Biochemist: A loop phenylalanine stands out at this site on UDP-N-acetylglucosamine 2-epimerase from Campylobacterales. The binder is a nanobody, numbered sequentially along its chain.

Target: MKVCVITGTRAEYGLLYWLIKEFQNDDFFQVQIIATGMHLSPEFGLTYKEIEKEFKINKKIEILLSSDTPVGISKSMGLAQISFAEAYEELKPDLILVLGYRYEIFSAVSSAMICRIPVAHLHGGEATQGLIDEAIRHALT

Starting nanobody: DVQLQASGGGSVQAGGSLRLSCVASQNIRSMVIVGWYRQVPGSQRERVALIAGDRIDYAGSVEGRFTISRDNAKNSIYLQMNNLKPEDSAVYYCRAWKFRSYWGQGTQVTVSS

Co-folded model of the target and the binder:
Amino acid sequence: MKVCVITGTRAEYGLLYWLIKEFQNDDFFQVQIIATGMHLSPEFGLTYKEIEKEFKINKKIEILLSSDTPVGISKSMGLAQISFAEAYEELKPDLILVLGYRYEIFSAVSSAMICRIPVAHLHGGEATQGLIDEAIRHALT
Amino acid sequence: DVQLQASGGGSVQAGGSLRLSCVASQNIRSMVIVGWYRQVPGSQRERVALIAGDRIDYAGSVEGRFTISRDNAKNSIYLQMNNLKPEDSAVYYCRAWKFRSYWGQGTQVTVSS
């Protein structure tokens, strides 16, 4: 089973780390990683390099990060959605795995839905009921 | 963190049926993958069936005979095993995935010829 994990921030990668490791240790799963969002931003330290220390990144999807206006975010979501559709056609995942509610994650899920790829969304009900879940919710509201 | 309790194992003759149950201590709706594995002594645990999102996957050796299901209201995962064969004899473990995976304690299934 090809499981495509999508991550846009260092915080998301930190939460997904052990899950990715467990998928690699199970011969049934073939892990794919798409790095996007802040991972590819020089301003946020190119945190995709931390992922590459232990895992192969199958696709890097660059989006516009220099604008936090509604128009800027909308443009970034549009570019992201196009790039995700092309990535899914190339990688042909059986399952998309995502965490959180950032706008690039919405684009990834939207593109997967049109491509008719099942999505597993970590809501953090059990793992994010604490401080992390509250921080993600506040950041999106 | 998550506790899983498996039950429903036992002894049955070849061609018989058993239903395994696994009760979770937390809401299974938040689990991204749930499933059943089995182990014969001296071998590695092998995948039997998984539910991942809307996808269900079976090992080829059990396809058409076993049915995995989940009941979110009862926080339970089931394995209906029909037309059992002696080679199905094993300890059956449930597994649930969230930010990590969790294992049940196992339940013995013994199929006599």

Structural biologist: That is the target's Phe28, which lies between a hydrophobic patch and the acidic Glu22 and Asp26 on one side and the chain's first residue on the other. Every structure and binding effect here is computed, not measured.

Biochemist: How is binding affected by W97F in CDR3?

Structural biologist: Negatively, by prediction. Trp97 packs against the target's Leu19, Phe23 and Phe29. Phenylalanine trades Phe29 for Glu22, so the smaller ring probably fills the patch less well. The starting design remains our reference.

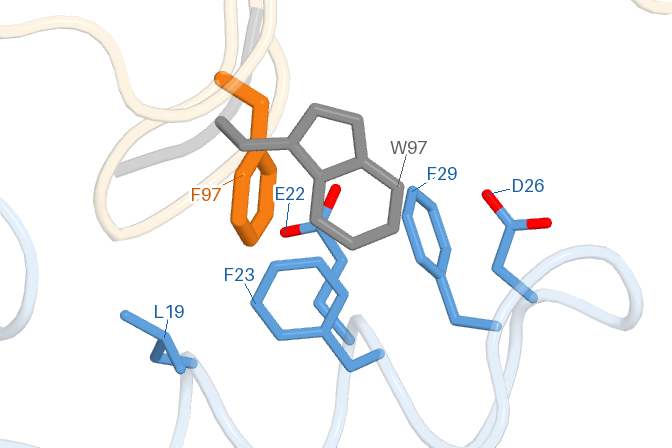
W97F near target Leu19, Phe23 and Phe29, with the old side chain gray, the new one orange and target residues blue. Here and below, any dashes link polar atoms that lie close in one sampled model; the text counts only contacts that most of the models share.

Biochemist: Does the R100L variant lose affinity?

Structural biologist: No, predicted affinity is preserved. In CDR3, Arg100 only grazes the target's Leu19 and Glu22, while leucine leans on its Trp18. With no clear gain, arginine stays.

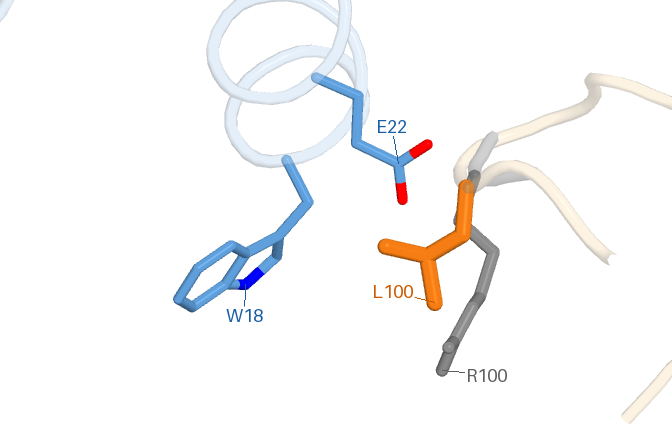
R100L beside target Trp18 and Glu22.

Biochemist: Is D57E, in CDR2, worth synthesizing for tighter binding?

Structural biologist: Probably not; computed binding looks unchanged. Both acids rest against the target's Phe28. The longer glutamate also reaches its Met1, to no evident benefit, so we keep aspartate.

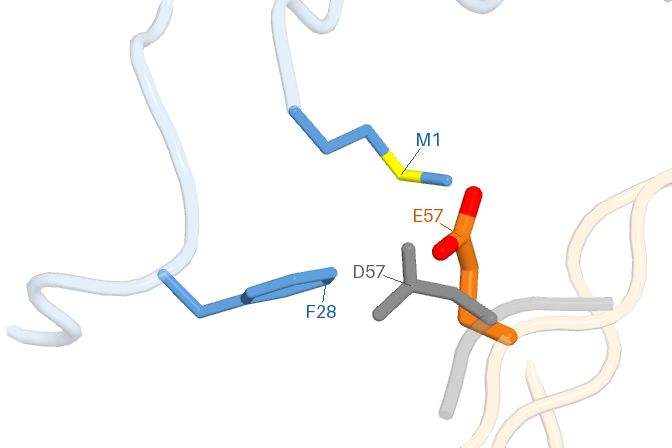
D57E beside target Met1 and Phe28.

Biochemist: True or false: L50E with K98R would boost affinity.

Structural biologist: False; predicted affinity falls sharply. In the reference, CDR2's Leu50 packs on target Phe28, and CDR3's Lys98 forms a salt bridge with target Glu126. The variant has no reliable pose. A charge against Phe28 could be costly, but the swaps can't be separated.

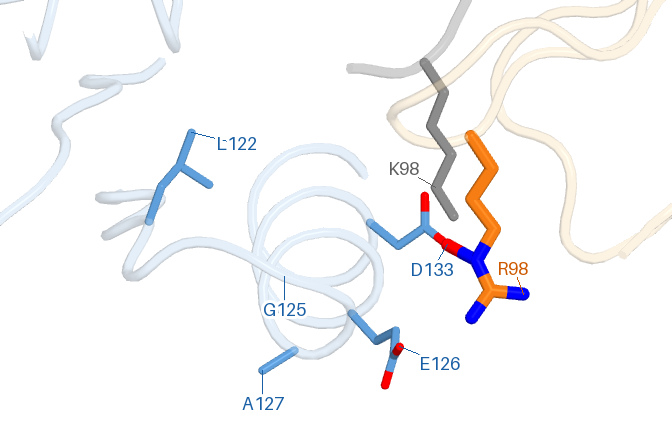
K98R near target Leu122, Glu126 and Asp133.

Biochemist: Does I33F, in CDR1, compromise binding?

Structural biologist: Yes, severely in the model. Ile33 fits against the target's Phe23 and Phe29, whereas phenylalanine keeps only Phe29. The pose shifts, and the binder's Val32 loses target Ala120 and Leu122. New salt bridges from framework Arg47 don't compensate. The ring seems too bulky.

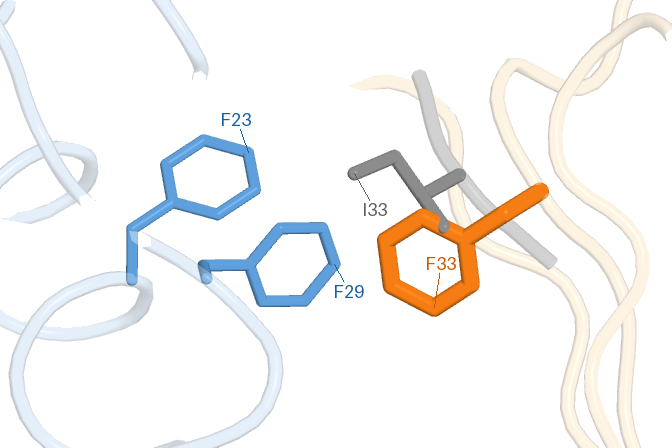
I33F beside target Phe23 and Phe29.

Biochemist: What does V34I do to binding?

Structural biologist: It improves it, by prediction. Neither side chain at this CDR1 position makes lasting contact with the target. The binder's Val32 gains target Leu97, but that also happens with D57E, so the contacts don't explain the gain. This becomes the reference.

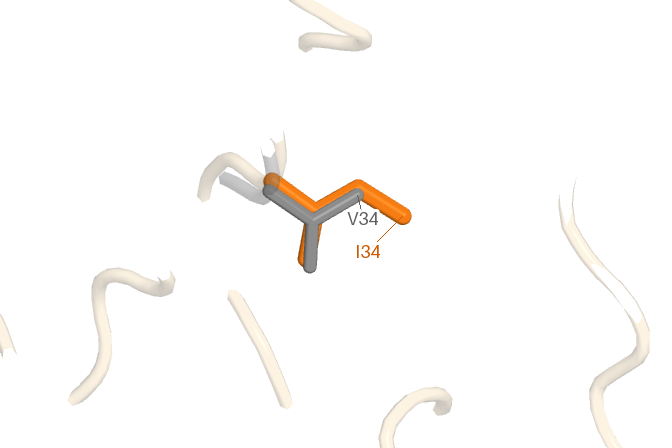
V34I, with no target residue close enough to draw.

Biochemist: Does W97F lose affinity on this new background?

Structural biologist: Yes, a great deal of predicted affinity is lost. Again the ring gives up target Phe29 for Glu22, and the binder's Val32 loses target Ala120 and Leu122. Tryptophan's breadth appears to help seat CDR1 too, so it stays.

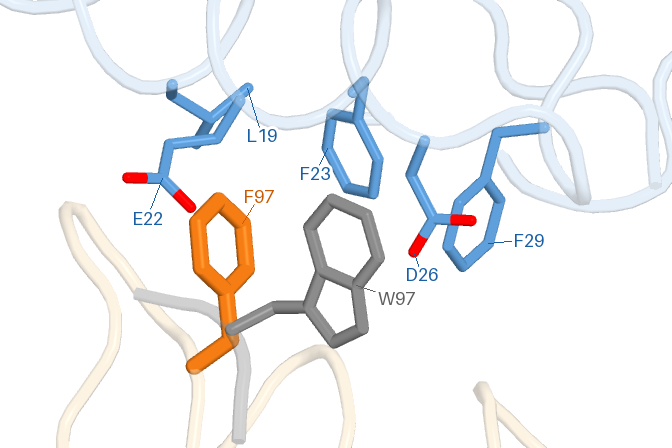
W97F on the Ile34 background, near target Glu22, Phe23 and Phe29.

Biochemist: Would A52I, in CDR2, be worth making?

Structural biologist: No, it probably binds far worse. Ala52 now touches the target's Met1. Isoleucine adds Phe28, but the binder's Ile33 loses target Leu95. I infer that the extra bulk disturbs neighboring packing.

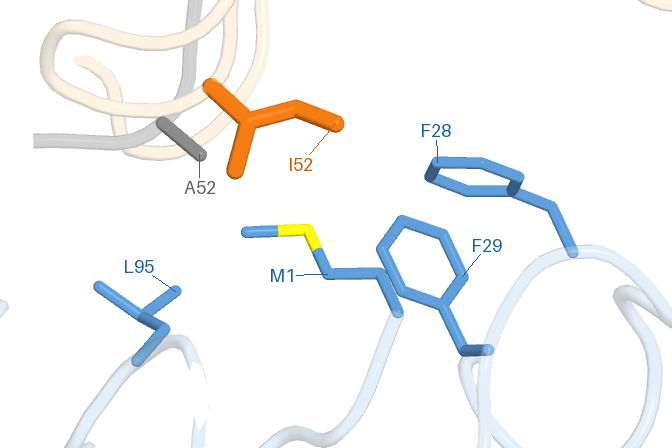
A52I among target Met1, Phe28 and Leu95.

Biochemist: True or false: D57G would raise affinity.

Structural biologist: False; computed affinity drops steeply. Glycine loses aspartate's packing on target Phe28. Since glutamate is tolerated, the position seems to need a side chain against that ring, though glycine may also loosen the backbone.

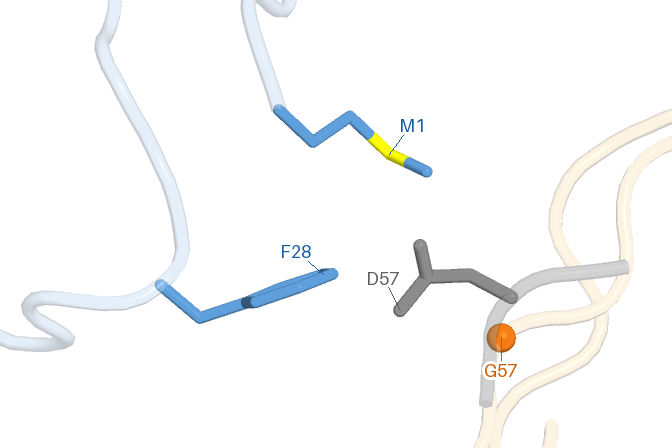
D57G near target Met1 and Phe28.

Biochemist: Do I33V and K98Y together compromise binding relative to the reference?

Structural biologist: No, they're a predicted improvement. Valine keeps the target's Phe23 and Phe29 while releasing its Leu95. Lys98 only brushes the target in the reference, whereas tyrosine packs on its Leu122. The binder's Val32, Leu50 and Arg100 also gain target Phe23, Phe29 and Trp18, respectively. The surfaces may settle more snugly, but neither swap alone gets credit. Both enter the reference.

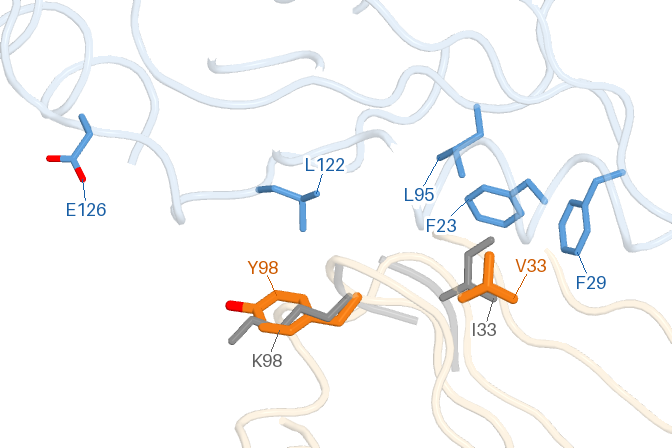
I33V and K98Y with target Phe23, Phe29, Leu95 and Leu122.

Biochemist: How does R95S affect binding?

Structural biologist: Negatively, in the prediction. CDR3's Arg95 forms salt bridges with the target's Glu22 and Asp26. Short, neutral serine reaches neither, and the binder's Arg100 loses its own bridge to Glu22. Those acids appear to need a long, positive partner, so arginine stays.

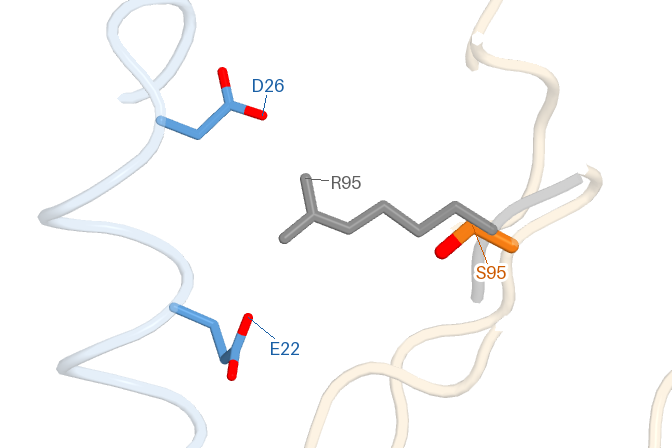
R95S facing target Glu22 and Asp26.

Biochemist: Does the Y98L variant lose affinity?

Structural biologist: Yes, predicted affinity is lost. Leucine leaves the target's Leu122 for Glu126 and Ala127, and the binder's Arg100 slips off target Trp18. Tyrosine's flat ring probably suits Leu122 better, and we retain it.

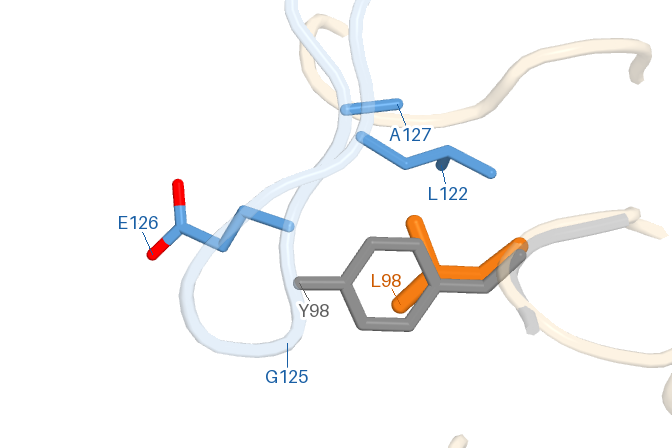
Y98L near target Leu122, Glu126 and Ala127.

Biochemist: Is G53Q, in CDR2, worth synthesizing?

Structural biologist: Yes, likely; modelled binding improves. Gly53 has no stable contact, while glutamine lies along the target's Leu95, Pro118, Val119 and Ala120. Its methylenes plausibly cover unused hydrophobic surface. This is the new reference.

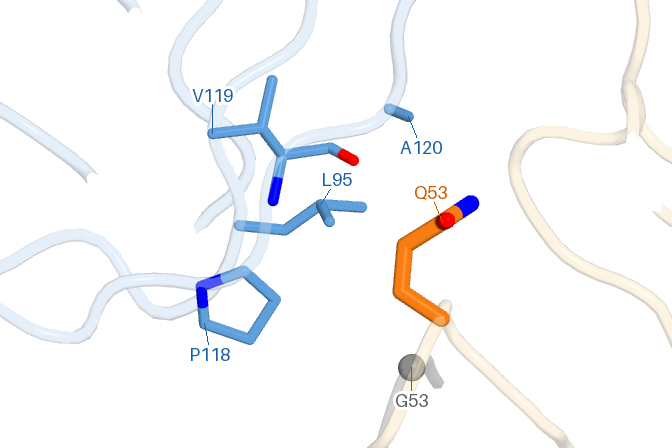
G53Q against target Leu95, Pro118, Val119 and Ala120.

Biochemist: True or false: A52R would boost affinity.

Structural biologist: False; expected affinity plunges. Alanine sits against target Met1, and with arginine no dependable pose emerges. Together with the isoleucine result, that suggests there is little room here.

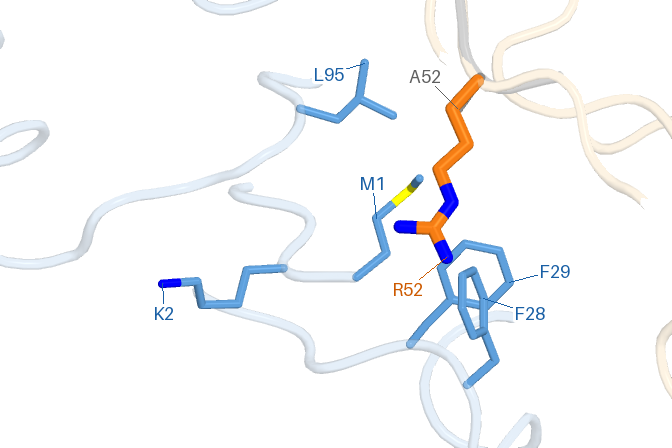
A52R laid onto the earlier design's pose, near target Met1, Phe28 and Leu95.

Biochemist: Does L50S compromise binding?

Structural biologist: Yes, heavily, by prediction. Leu50 packs on the target's Phe28 and Phe29, and the serine variant has no trustworthy pose. Those rings seem to need a hydrophobic partner, which also fits the earlier variant carrying L50E.

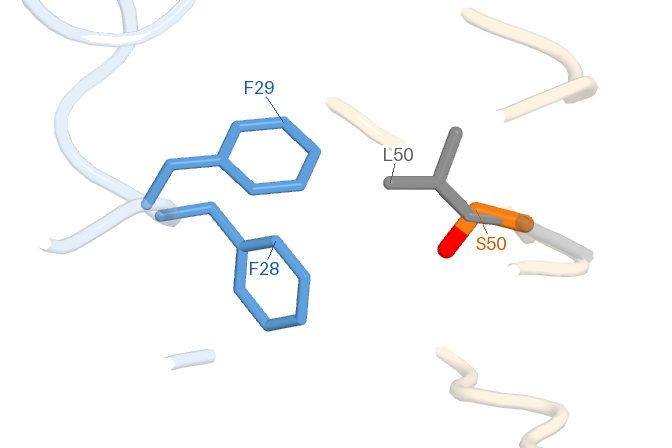
L50S laid onto the earlier design's pose, beside target Phe28 and Phe29.

Biochemist: Which design comes out best?

Structural biologist: The one carrying I33V, V34I, G53Q and K98Y. It is predicted to bind far better than the start, with a confidently modelled interface.

Final nanobody: DVQLQASGGGSVQAGGSLRLSCVASQNIRSMVVIGWYRQVPGSQRERVALIAQDRIDYAGSVEGRFTISRDNAKNSIYLQMNNLKPEDSAVYYCRAWYFRSYWGQGTQVTVSS

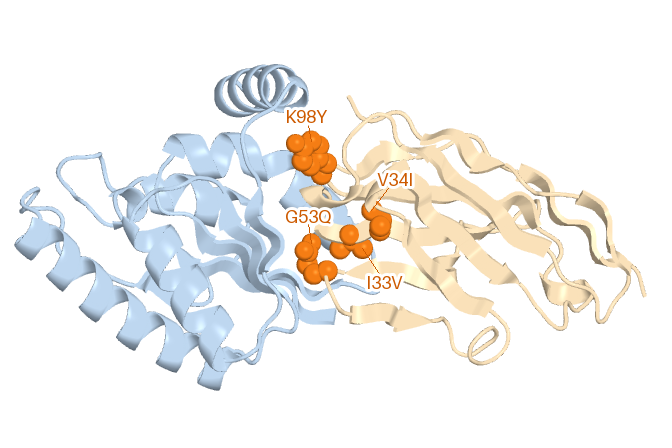
The final complex, target pale blue and binder pale orange, with side chains that differ from the start as orange spheres.

Biochemist: So what does this target want from a binder?

Structural biologist: The predictions favor well-fitted hydrophobic packing with a positive charge alongside. On the binder, that means tryptophan at 97 and a compact branched residue at 33 against target Phe23 and Phe29, with Leu50 and aspartate or glutamate at 57 against target Phe28. Arg95 pairs with the target's Glu22 and Asp26. Binder Val32 and Tyr98 cover target Leu122, Gln53 extends toward target Pro118, and Ile34 appears to help indirectly.

They disfavor bulk at binder positions 33 and 52, a polar residue at 50, glycine at 57, a smaller ring at 97 and losing the charge at 95.